Side-chain swaps in a nanobody against an NmrA-like domain

The surface this nanobody covered had two parts: a helical stretch offering both greasy and polar side chains, and the exposed edge of a neighbouring strand. The target was an NmrA-like domain from a plant of the Pentapetalae, possibly one piece of a larger protein. Nothing was tested at the bench, and every structure and binding outcome here was computed.

Target sequence: MTENSKILIIEVTGNLGHEIAKASLQYSHPTFTLVRDSAFSDPLKSLKLQSLQNFGATLFKGSLEDEASLIEAVKKVDGVICTVSAKQVLDQKLLIKVIKQVGSIRF

Starting nanobody: DVQLVESGGGLVHPGGSLRLSCAASGRTSSIAHMGWFRQAPGKDREFVAAISRSNGNTYYADSVQGRFTISRDNDKNSVYLQMNSLKPEDTAVYYCAAFVYDSSYYYYRYSLYWGRGTQVTVSS

This is the structural model for those sequences.
């Protein structure tokens, strides 16, 4: 049996991230994202997340600031796509640390 | 499960007003938000307005901002949409929606519940 790469996409409620997540699901990649509790306070973000869930996405609890959640999510996937803006690239330091620490990410 | 029953639709002339009501029953304690969507013939269902159950924050589509007001009555598990200055382009079936989510140790799951809809027609 052949199984497509599992992809973690970080920040799927912005326009780019949402479109990348939809494309990943359309190409039959098992698709995962991190969702923090605050996403539930915005019904427009909730609609995007609910749509992805209906297409088969898995919504992990966590955030870029939560190392334990990042470790658990990164362990379950083969690749990570992070769509945060260039101004937020420094917020990715913990993600980069976790990717190196887990050591199984191929892209 | 959550059940939603809308009322208040009808026919009105341009510039008129209508007030829609939606009552929720069932597992209402799990509702995070309630709101309204609408669907005109031949178009996709679109967001109109929502209100958070916990803090009362409101959200509006740009096309209705300033004309529509969403409000709530938590004791009756109900939300209301006051629609003023109605235009022919507001003609649609209006659906009440309830956003429910559950969480486990690692995951979230969303459920979106819909009412049957109530027709709003704005015509001369």
């Amino acid at each position: 049996m052949t199984e497509n790469s599992k992809i973690l996409i970080i920040e799927v409620t912005g326009n780019l991230g949402h479109e990348i997540a939809k494309a990943s699901l359309q190409y039959s990649h098992p698709t995962f994202t991190l969702v923090r509790d605050s996403a539930f306070s915005d019904p427009l973000k909730s609609l995007k997340l609910q749509s992805l869930q209906n297409f088969g996405a898995t919504l992990f609890k966590g955030s870029l600031e939560d190392e334990a959640s990042l470790i658990e999510a990164v362990k379950k996937v083969d690749g990570v796509i992070c769509t945060v803006s260039a101004k937020q690239v420094l917020d990715q330091k913990l993600l980069i640390k976790v990717i190196k620490q887990v050591g199984s990410i191929r892209f | 499960d959550v059940q939603l029953v809308e009322s208040g639709g009808g026919l009105v002339h341009p510039g008129g007003s209508l007030r829609l009501s939606c009552a929720a029953s069932g597992r209402t304690s799990s509702i995070a938000h309630m709101g309204w969507f609408r669907q005109a013939p031949g178009k996709d269902r679109e967001f109109v307005a929502a209100i958070s159950r916990s803090n009362g924050n409101t959200y509006y589509a740009d096309s209705v901002q300033g004309r529509f007001t969403i409000s709530r009555d938590n004791d009756k598990n109900s939300v209301y949409l006051q629609m003023n200055s109605l235009k022919p382009e507001d003609t649609a079936v209006y659906y009440c929606a309830a956003f429910v989510y559950d969480s486990s140790y690692y995951y979230y799951r969303y459920s979106l519940y819909w009412g049957r809809g109530t027709q709003v027609t704005v015509s001369s």

Numbering runs sequentially along each chain, without an antibody scheme. The binder's CDR1, CDR2 and framework gathered around target Phe40 to Leu47, while its long CDR3 loop reached across Phe40 and Gln50 and paired with the strand from Thr58 to Lys61. Each mutant was compared with the parent sequence, meaning the best design up to that point, and all swaps were in the binder.

The p.Arg109Val mutant showed poorer predicted binding. This CDR3 arginine had only grazed target Gln53, yet with valine the complex could not be placed reliably. So faint a contact did not explain the loss.

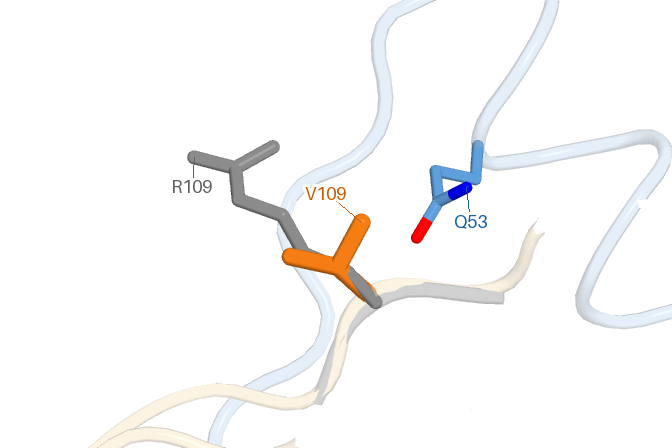
The p.Arg109Val swap near Gln53, with the old side chain in gray, the new one in orange and the target in blue. Only one of the repeated predictions is pictured each time, with dashes for its possible hydrogen bonds; the description keeps to bonds found in a majority of the models.

With p.Tyr101Thr and p.Tyr108Leu, the modelled hold on the target was essentially unchanged. Threonine still rested on target Phe40. Leucine gave up a hydrogen bond to Asp37 but kept the packing on Val35, Phe40 and Lys61 and the backbone pairing with Leu59. Neither CDR3 ring seemed essential, and the parent sequence stayed.

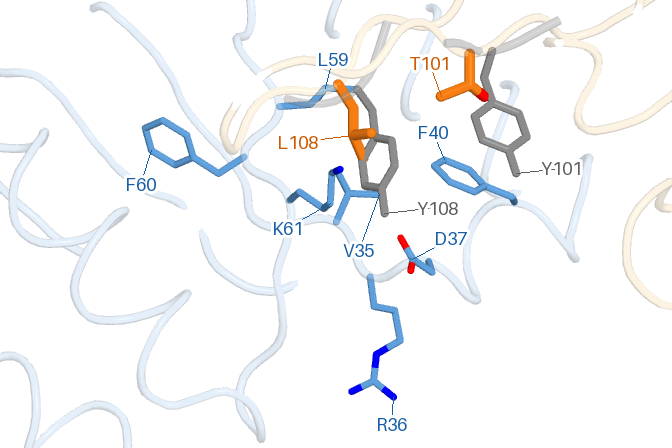
The p.Tyr101Thr and p.Tyr108Leu swaps among target Val35, Asp37, Phe40 and Lys61.

With p.Tyr107Trp and p.Tyr108Val, predicted binding came out about equal to that of the parent sequence. Both tyrosines had lain along the target's strand, Tyr107 against Thr58 and Phe60. The mutant's placement was uncertain, so the tie was weak evidence that the swaps fitted, and neither was kept.

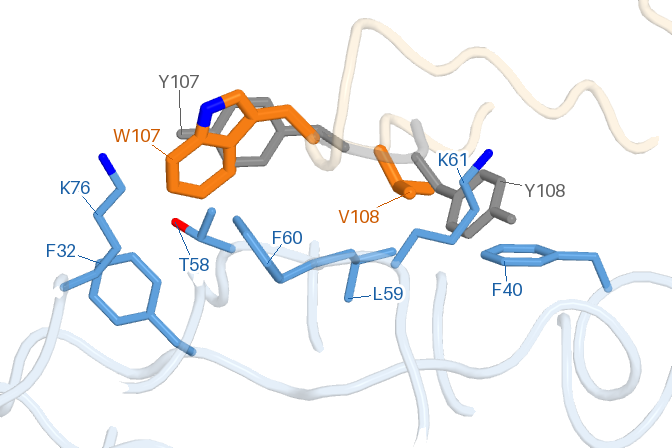
The p.Tyr107Trp and p.Tyr108Val swaps beside target Phe40 and Thr58 to Lys61.

When the binder took p.Arg109Met and p.Leu112Phe, its computed affinity fell. Leu112, also in CDR3, had leaned on target Gln50, but no dependable complex emerged for the mutant. Both replacements of Arg109 had ended this way, hinting that it supported the loop's shape, although the phenylalanine could have shared the blame.

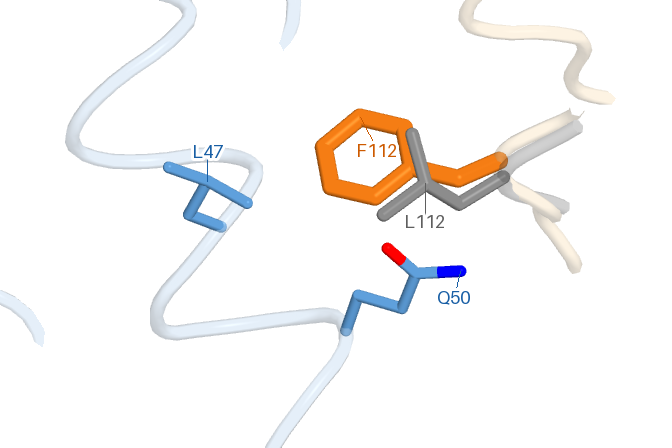
The p.Leu112Phe swap beside target Leu47 and Gln50.

The binder with p.Tyr110Val was a far stronger predicted hit and became the parent sequence. The tyrosine had touched target Phe40, Ser46, Leu49 and Gln50. Valine kept only Phe40 and Gln50, along with the backbone hydrogen bond to Gln53, while binder Tyr108 gained packing on Asp37. A compact nonpolar side chain probably let CDR3 settle against the helical surface more comfortably than the bulky ring had.

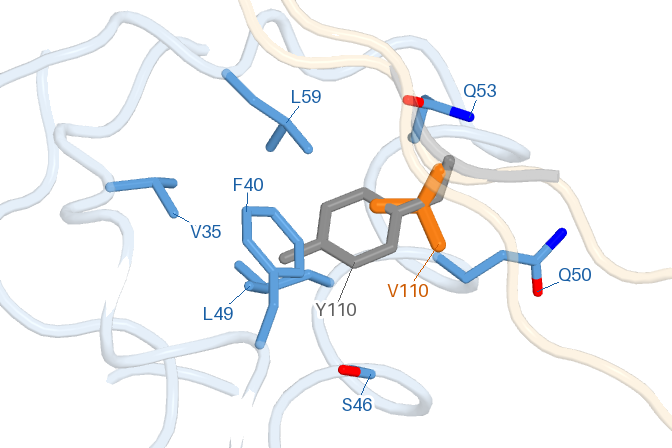
The p.Tyr110Val swap amid target Phe40, Ser46, Leu49, Gln50 and Gln53.

The predicted effect of p.Tyr59Phe on binding was neutral. Either ring at this CDR2 position lay on target Asp42 and Pro43, and binder Phe47 picked up a contact with Pro43. The hydroxyl appeared dispensable, but the swap was not retained.

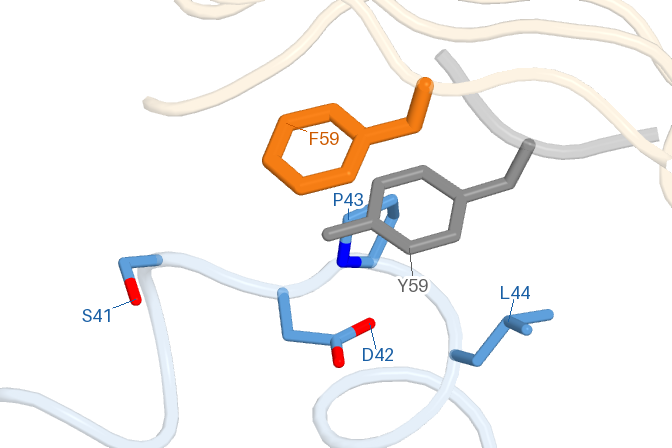
The p.Tyr59Phe swap next to target Asp42 and Pro43.

The mutant carrying p.Tyr101Gln and p.Leu112Arg showed weaker computed binding. Glutamine added a hydrogen bond to target Asp37 and arginine one to Gln50, while both kept the old packing on Phe40 and Gln50, respectively. Binder Tyr108 also bonded to the Asp37 backbone. The new bonds may not have repaid the cost of pulling flexible polar groups out of water.

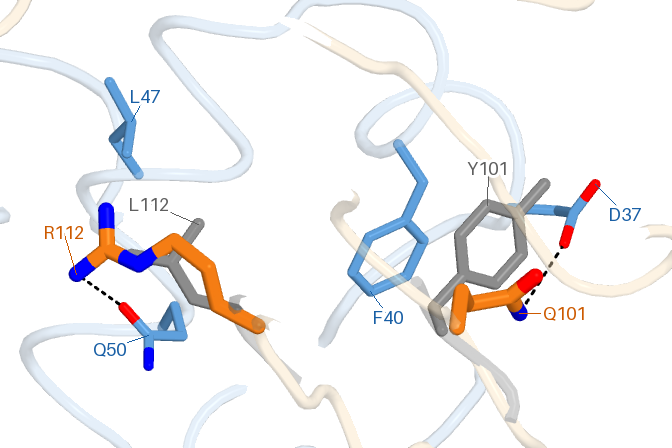
The p.Tyr101Gln and p.Leu112Arg swaps with target Asp37, Phe40, Leu47 and Gln50.

With p.Ile51Trp and p.Val110Asn, the predicted hold loosened. Position 51 in CDR2 had no lasting target contact in either form, though its neighbours gained contacts with target Ser41 and Pro43. Asparagine kept valine's contacts and added packing on Gln53. A polar amide may have sat poorly against Phe40, but this pair could not separate the two effects.

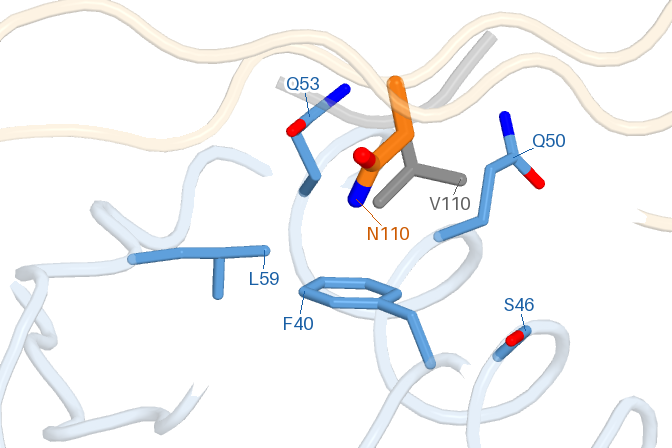
The p.Val110Asn swap near target Phe40, Gln50 and Gln53.

With p.Phe99Tyr and p.Tyr108Asn, modelled binding came out far weaker than for the parent sequence. At the base of CDR3, Tyr99 lay on target Ser46 and Leu47 just as phenylalanine had. Asn108 bonded to the Val35 backbone but lost the packing on Val35 and Asp37, and the hydrogen bond to Asp37 passed to binder Tyr101. Either a short polar residue at 108 or the extra hydroxyl at 99 could have been costly.

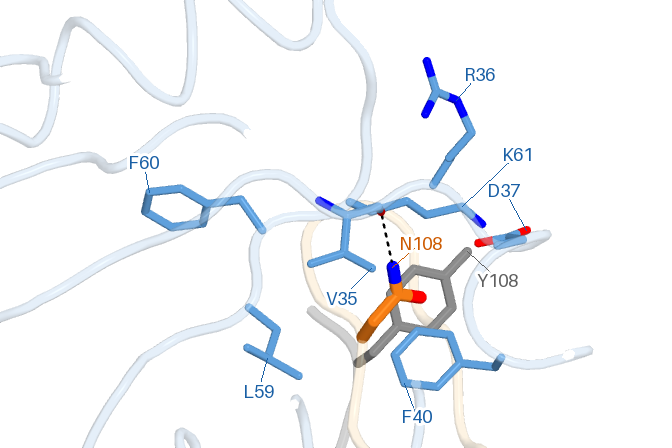
The p.Tyr108Asn swap among target Val35, Asp37, Phe40 and Lys61.

Given p.Ser103Tyr and p.Tyr108Leu, the binder's predicted affinity held steady. In CDR3, Tyr103 traded a hydrogen bond to target Lys61 for packing on Lys61 and Phe40, and leucine again lacked the bond to Asp37. Binder Tyr106 gained contacts with Phe60, Ser69 and Glu72, while binder Ser104 let go of Lys61 and Val110 of Phe40. Gains and losses seemed to cancel, and the parent sequence stood.

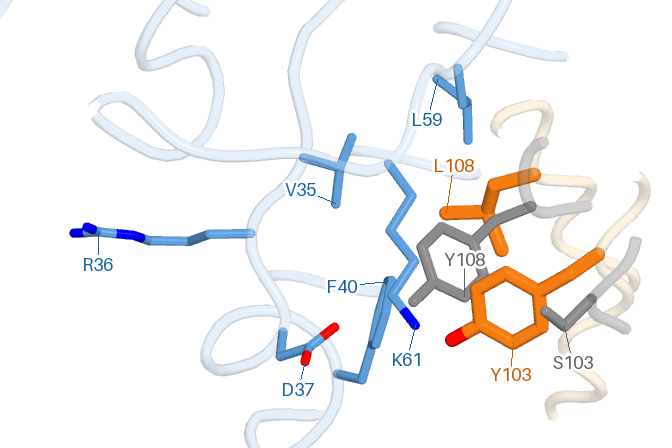
The p.Ser103Tyr and p.Tyr108Leu swaps around target Asp37, Phe40, Leu59 and Lys61.

The binder with p.Phe99Trp and p.Tyr101Val was a stronger predicted hit, and both swaps were carried forward. Tryptophan left target Leu47, kept Ser46, packed on Pro43 and hydrogen-bonded to that proline's backbone, which phenylalanine's ring cannot do. Valine preserved the contact with Phe40. The indole's bond was a plausible source of the gain, though neither swap was tried alone.

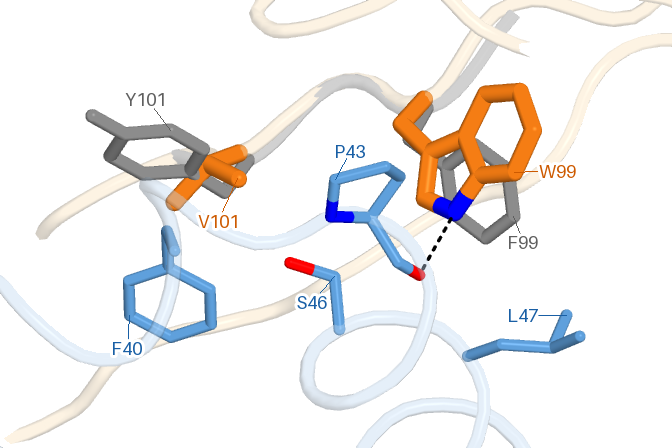
The p.Phe99Trp and p.Tyr101Val swaps by target Phe40, Pro43, Ser46 and Leu47.

The computed effect of p.Tyr105Gly and p.Tyr108Arg was favorable, making this mutant the parent sequence. Tyr105 in CDR3 had merely brushed target Lys61, and glycine made no regular contact. Arginine lost Val35 but formed a salt bridge with Asp37, still packing on Phe40 and Lys61 and pairing with the Leu59 backbone. Binder Ser103 and Ser104 lost their bonds to Lys61 as Tyr106 gained Phe60 and Ser69. The salt bridge may have outweighed the nearby positive charge of Lys61, or glycine may have eased the loop's turn.

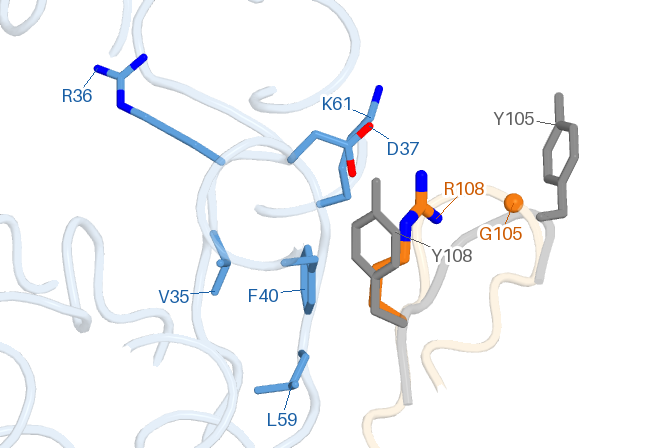
The p.Tyr105Gly and p.Tyr108Arg swaps near target Asp37, Phe40, Leu59 and Lys61.

The mutant with p.His33Tyr and p.Tyr107Pro showed far poorer predicted binding, and its position on the target was unresolved. His33 in CDR1 had bonded to the target's Phe40 backbone and packed on Ser41 and Pro43, while Tyr107 had covered Thr58 and Phe60. A longer ring could have spoiled the first site, and proline could have distorted the strand pairing at the second.

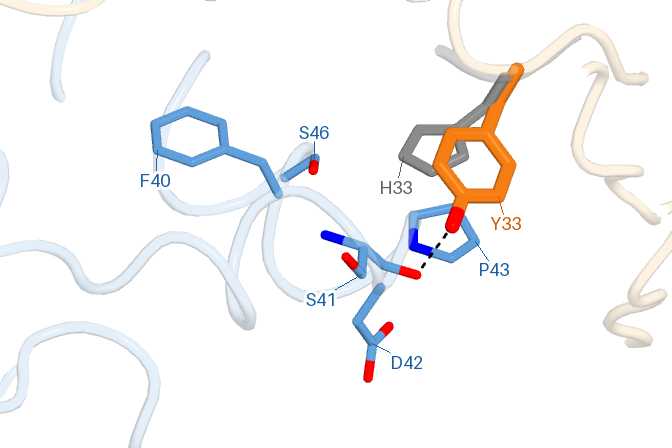
The p.His33Tyr swap facing target Phe40, Ser41 and Pro43.

With p.Tyr59Trp, the modelled hold was about the same, and the swap was set aside. Tryptophan lay on target Pro43 as tyrosine had. Since phenylalanine had also served, any of these flat aromatic faces seemed to suit the proline ring.

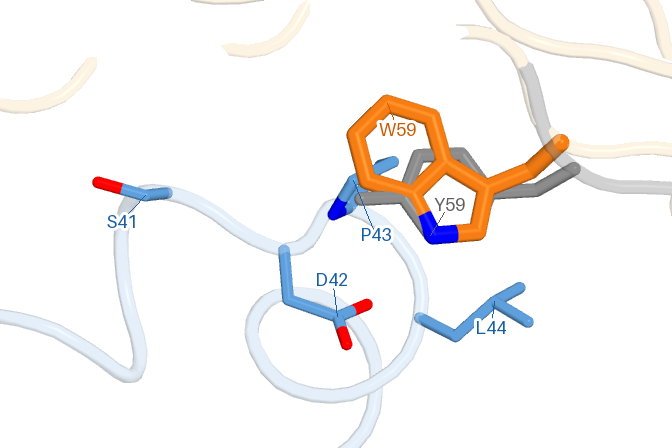
The p.Tyr59Trp swap beside target Pro43.

With p.Tyr106Gln and p.Val110Pro, predicted binding came out far below that of the parent sequence. Glutamine kept the backbone pairing with target Lys61 but lost the ring's packing on Phe60, Ser69 and Glu72. Proline retained valine's contacts and added Leu49, Gln53 and Leu59. The missing ring, a stiffened loop or both could have been responsible.

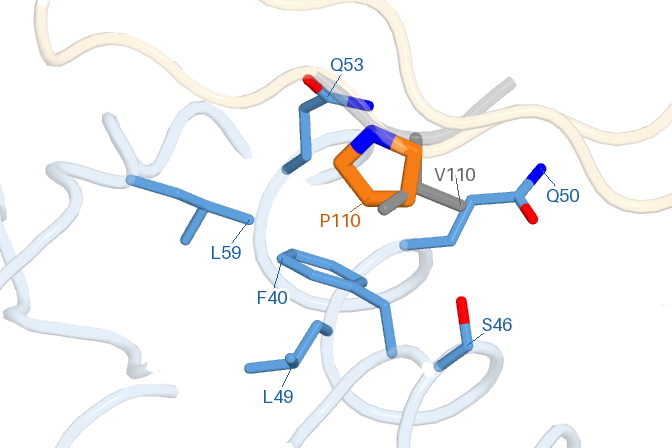
The p.Val110Pro swap among target Phe40, Leu49, Gln50, Gln53 and Leu59.

After p.Ser52Thr and p.Leu112Val, computed affinity stayed level, and neither swap was kept. In CDR2, threonine only skimmed target Ser41 and Pro43, like serine before it. The shorter valine retained Gln50 but lost Leu47, apparently at little cost.

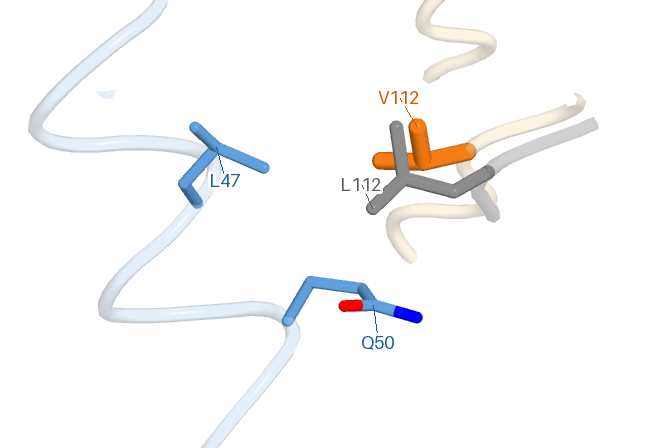
The p.Leu112Val swap next to target Leu47 and Gln50.

The binder with p.Val110Asn alone was a far weaker predicted hit. Asparagine lost target Phe40 and the backbone bond to Gln53, scarcely reaching Gln50, and the nanobody shifted. Binder His33 lost Phe40 and Ser41, and binder Ala50 lost Pro43, while Tyr106 and Tyr107 moved toward Phe40. Together with the earlier asparagine mutant, this suggested that position 110 needed to be nonpolar as well as small.

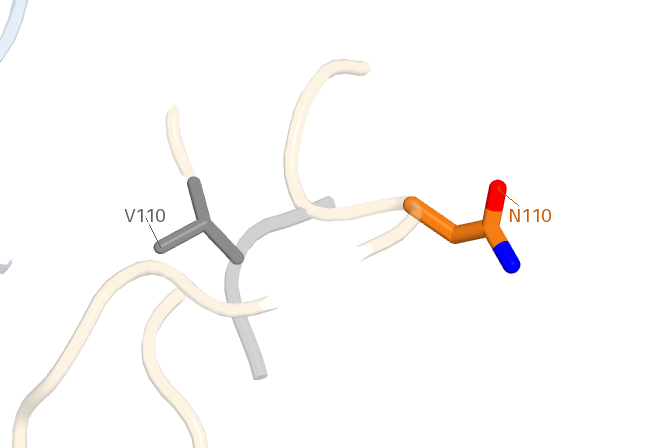
The p.Val110Asn swap, with the old binder overlaid on the new pose and no target residue near enough to draw.

The best design overall combined p.Phe99Trp, p.Tyr101Val, p.Tyr105Gly, p.Tyr108Arg and p.Tyr110Val, all in CDR3. Its predicted binding was far better than at the start, and its interface was modelled with confidence.

Final nanobody: DVQLVESGGGLVHPGGSLRLSCAASGRTSSIAHMGWFRQAPGKDREFVAAISRSNGNTYYADSVQGRFTISRDNDKNSVYLQMNSLKPEDTAVYYCAAWVVDSSGYYRRVSLYWGRGTQVTVSS

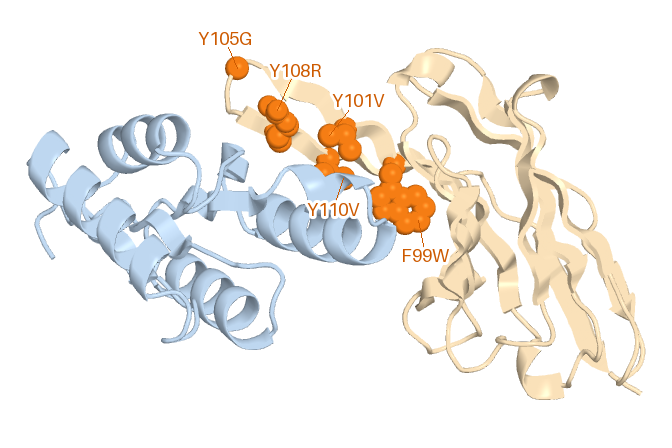
The whole final complex, with the target in pale blue, the binder in pale orange and the changed side chains as orange spheres.

For this target, the predictions favored a small nonpolar residue at binder position 110, against target Phe40 and Gln50, as the clearest gain from a single swap. They also favored two pairs: tryptophan at 99 bonding to target Pro43 with valine at 101 on Phe40, and arginine at 108 reaching target Asp37 with glycine at 105. Binder Tyr106 and Arg108 paired backbones with the target's strand, whose side chains were covered by the rings at 106 and 107. Binder His33 held the Phe40 backbone, an aromatic at 59 covered Pro43, framework Phe37 and Phe47 met target Leu47 and Leu44, and leucine or valine served at 112.

The predictions argued against asparagine or the original tyrosine at 110, and against replacing Arg109. Less certainly, since these came in pairs, they discouraged proline at 107 or 110, tyrosine at 33, asparagine at 108, losing the ring at 106, and long polar side chains at 101 and 112. Extra contacts alone were no guarantee of better predicted binding.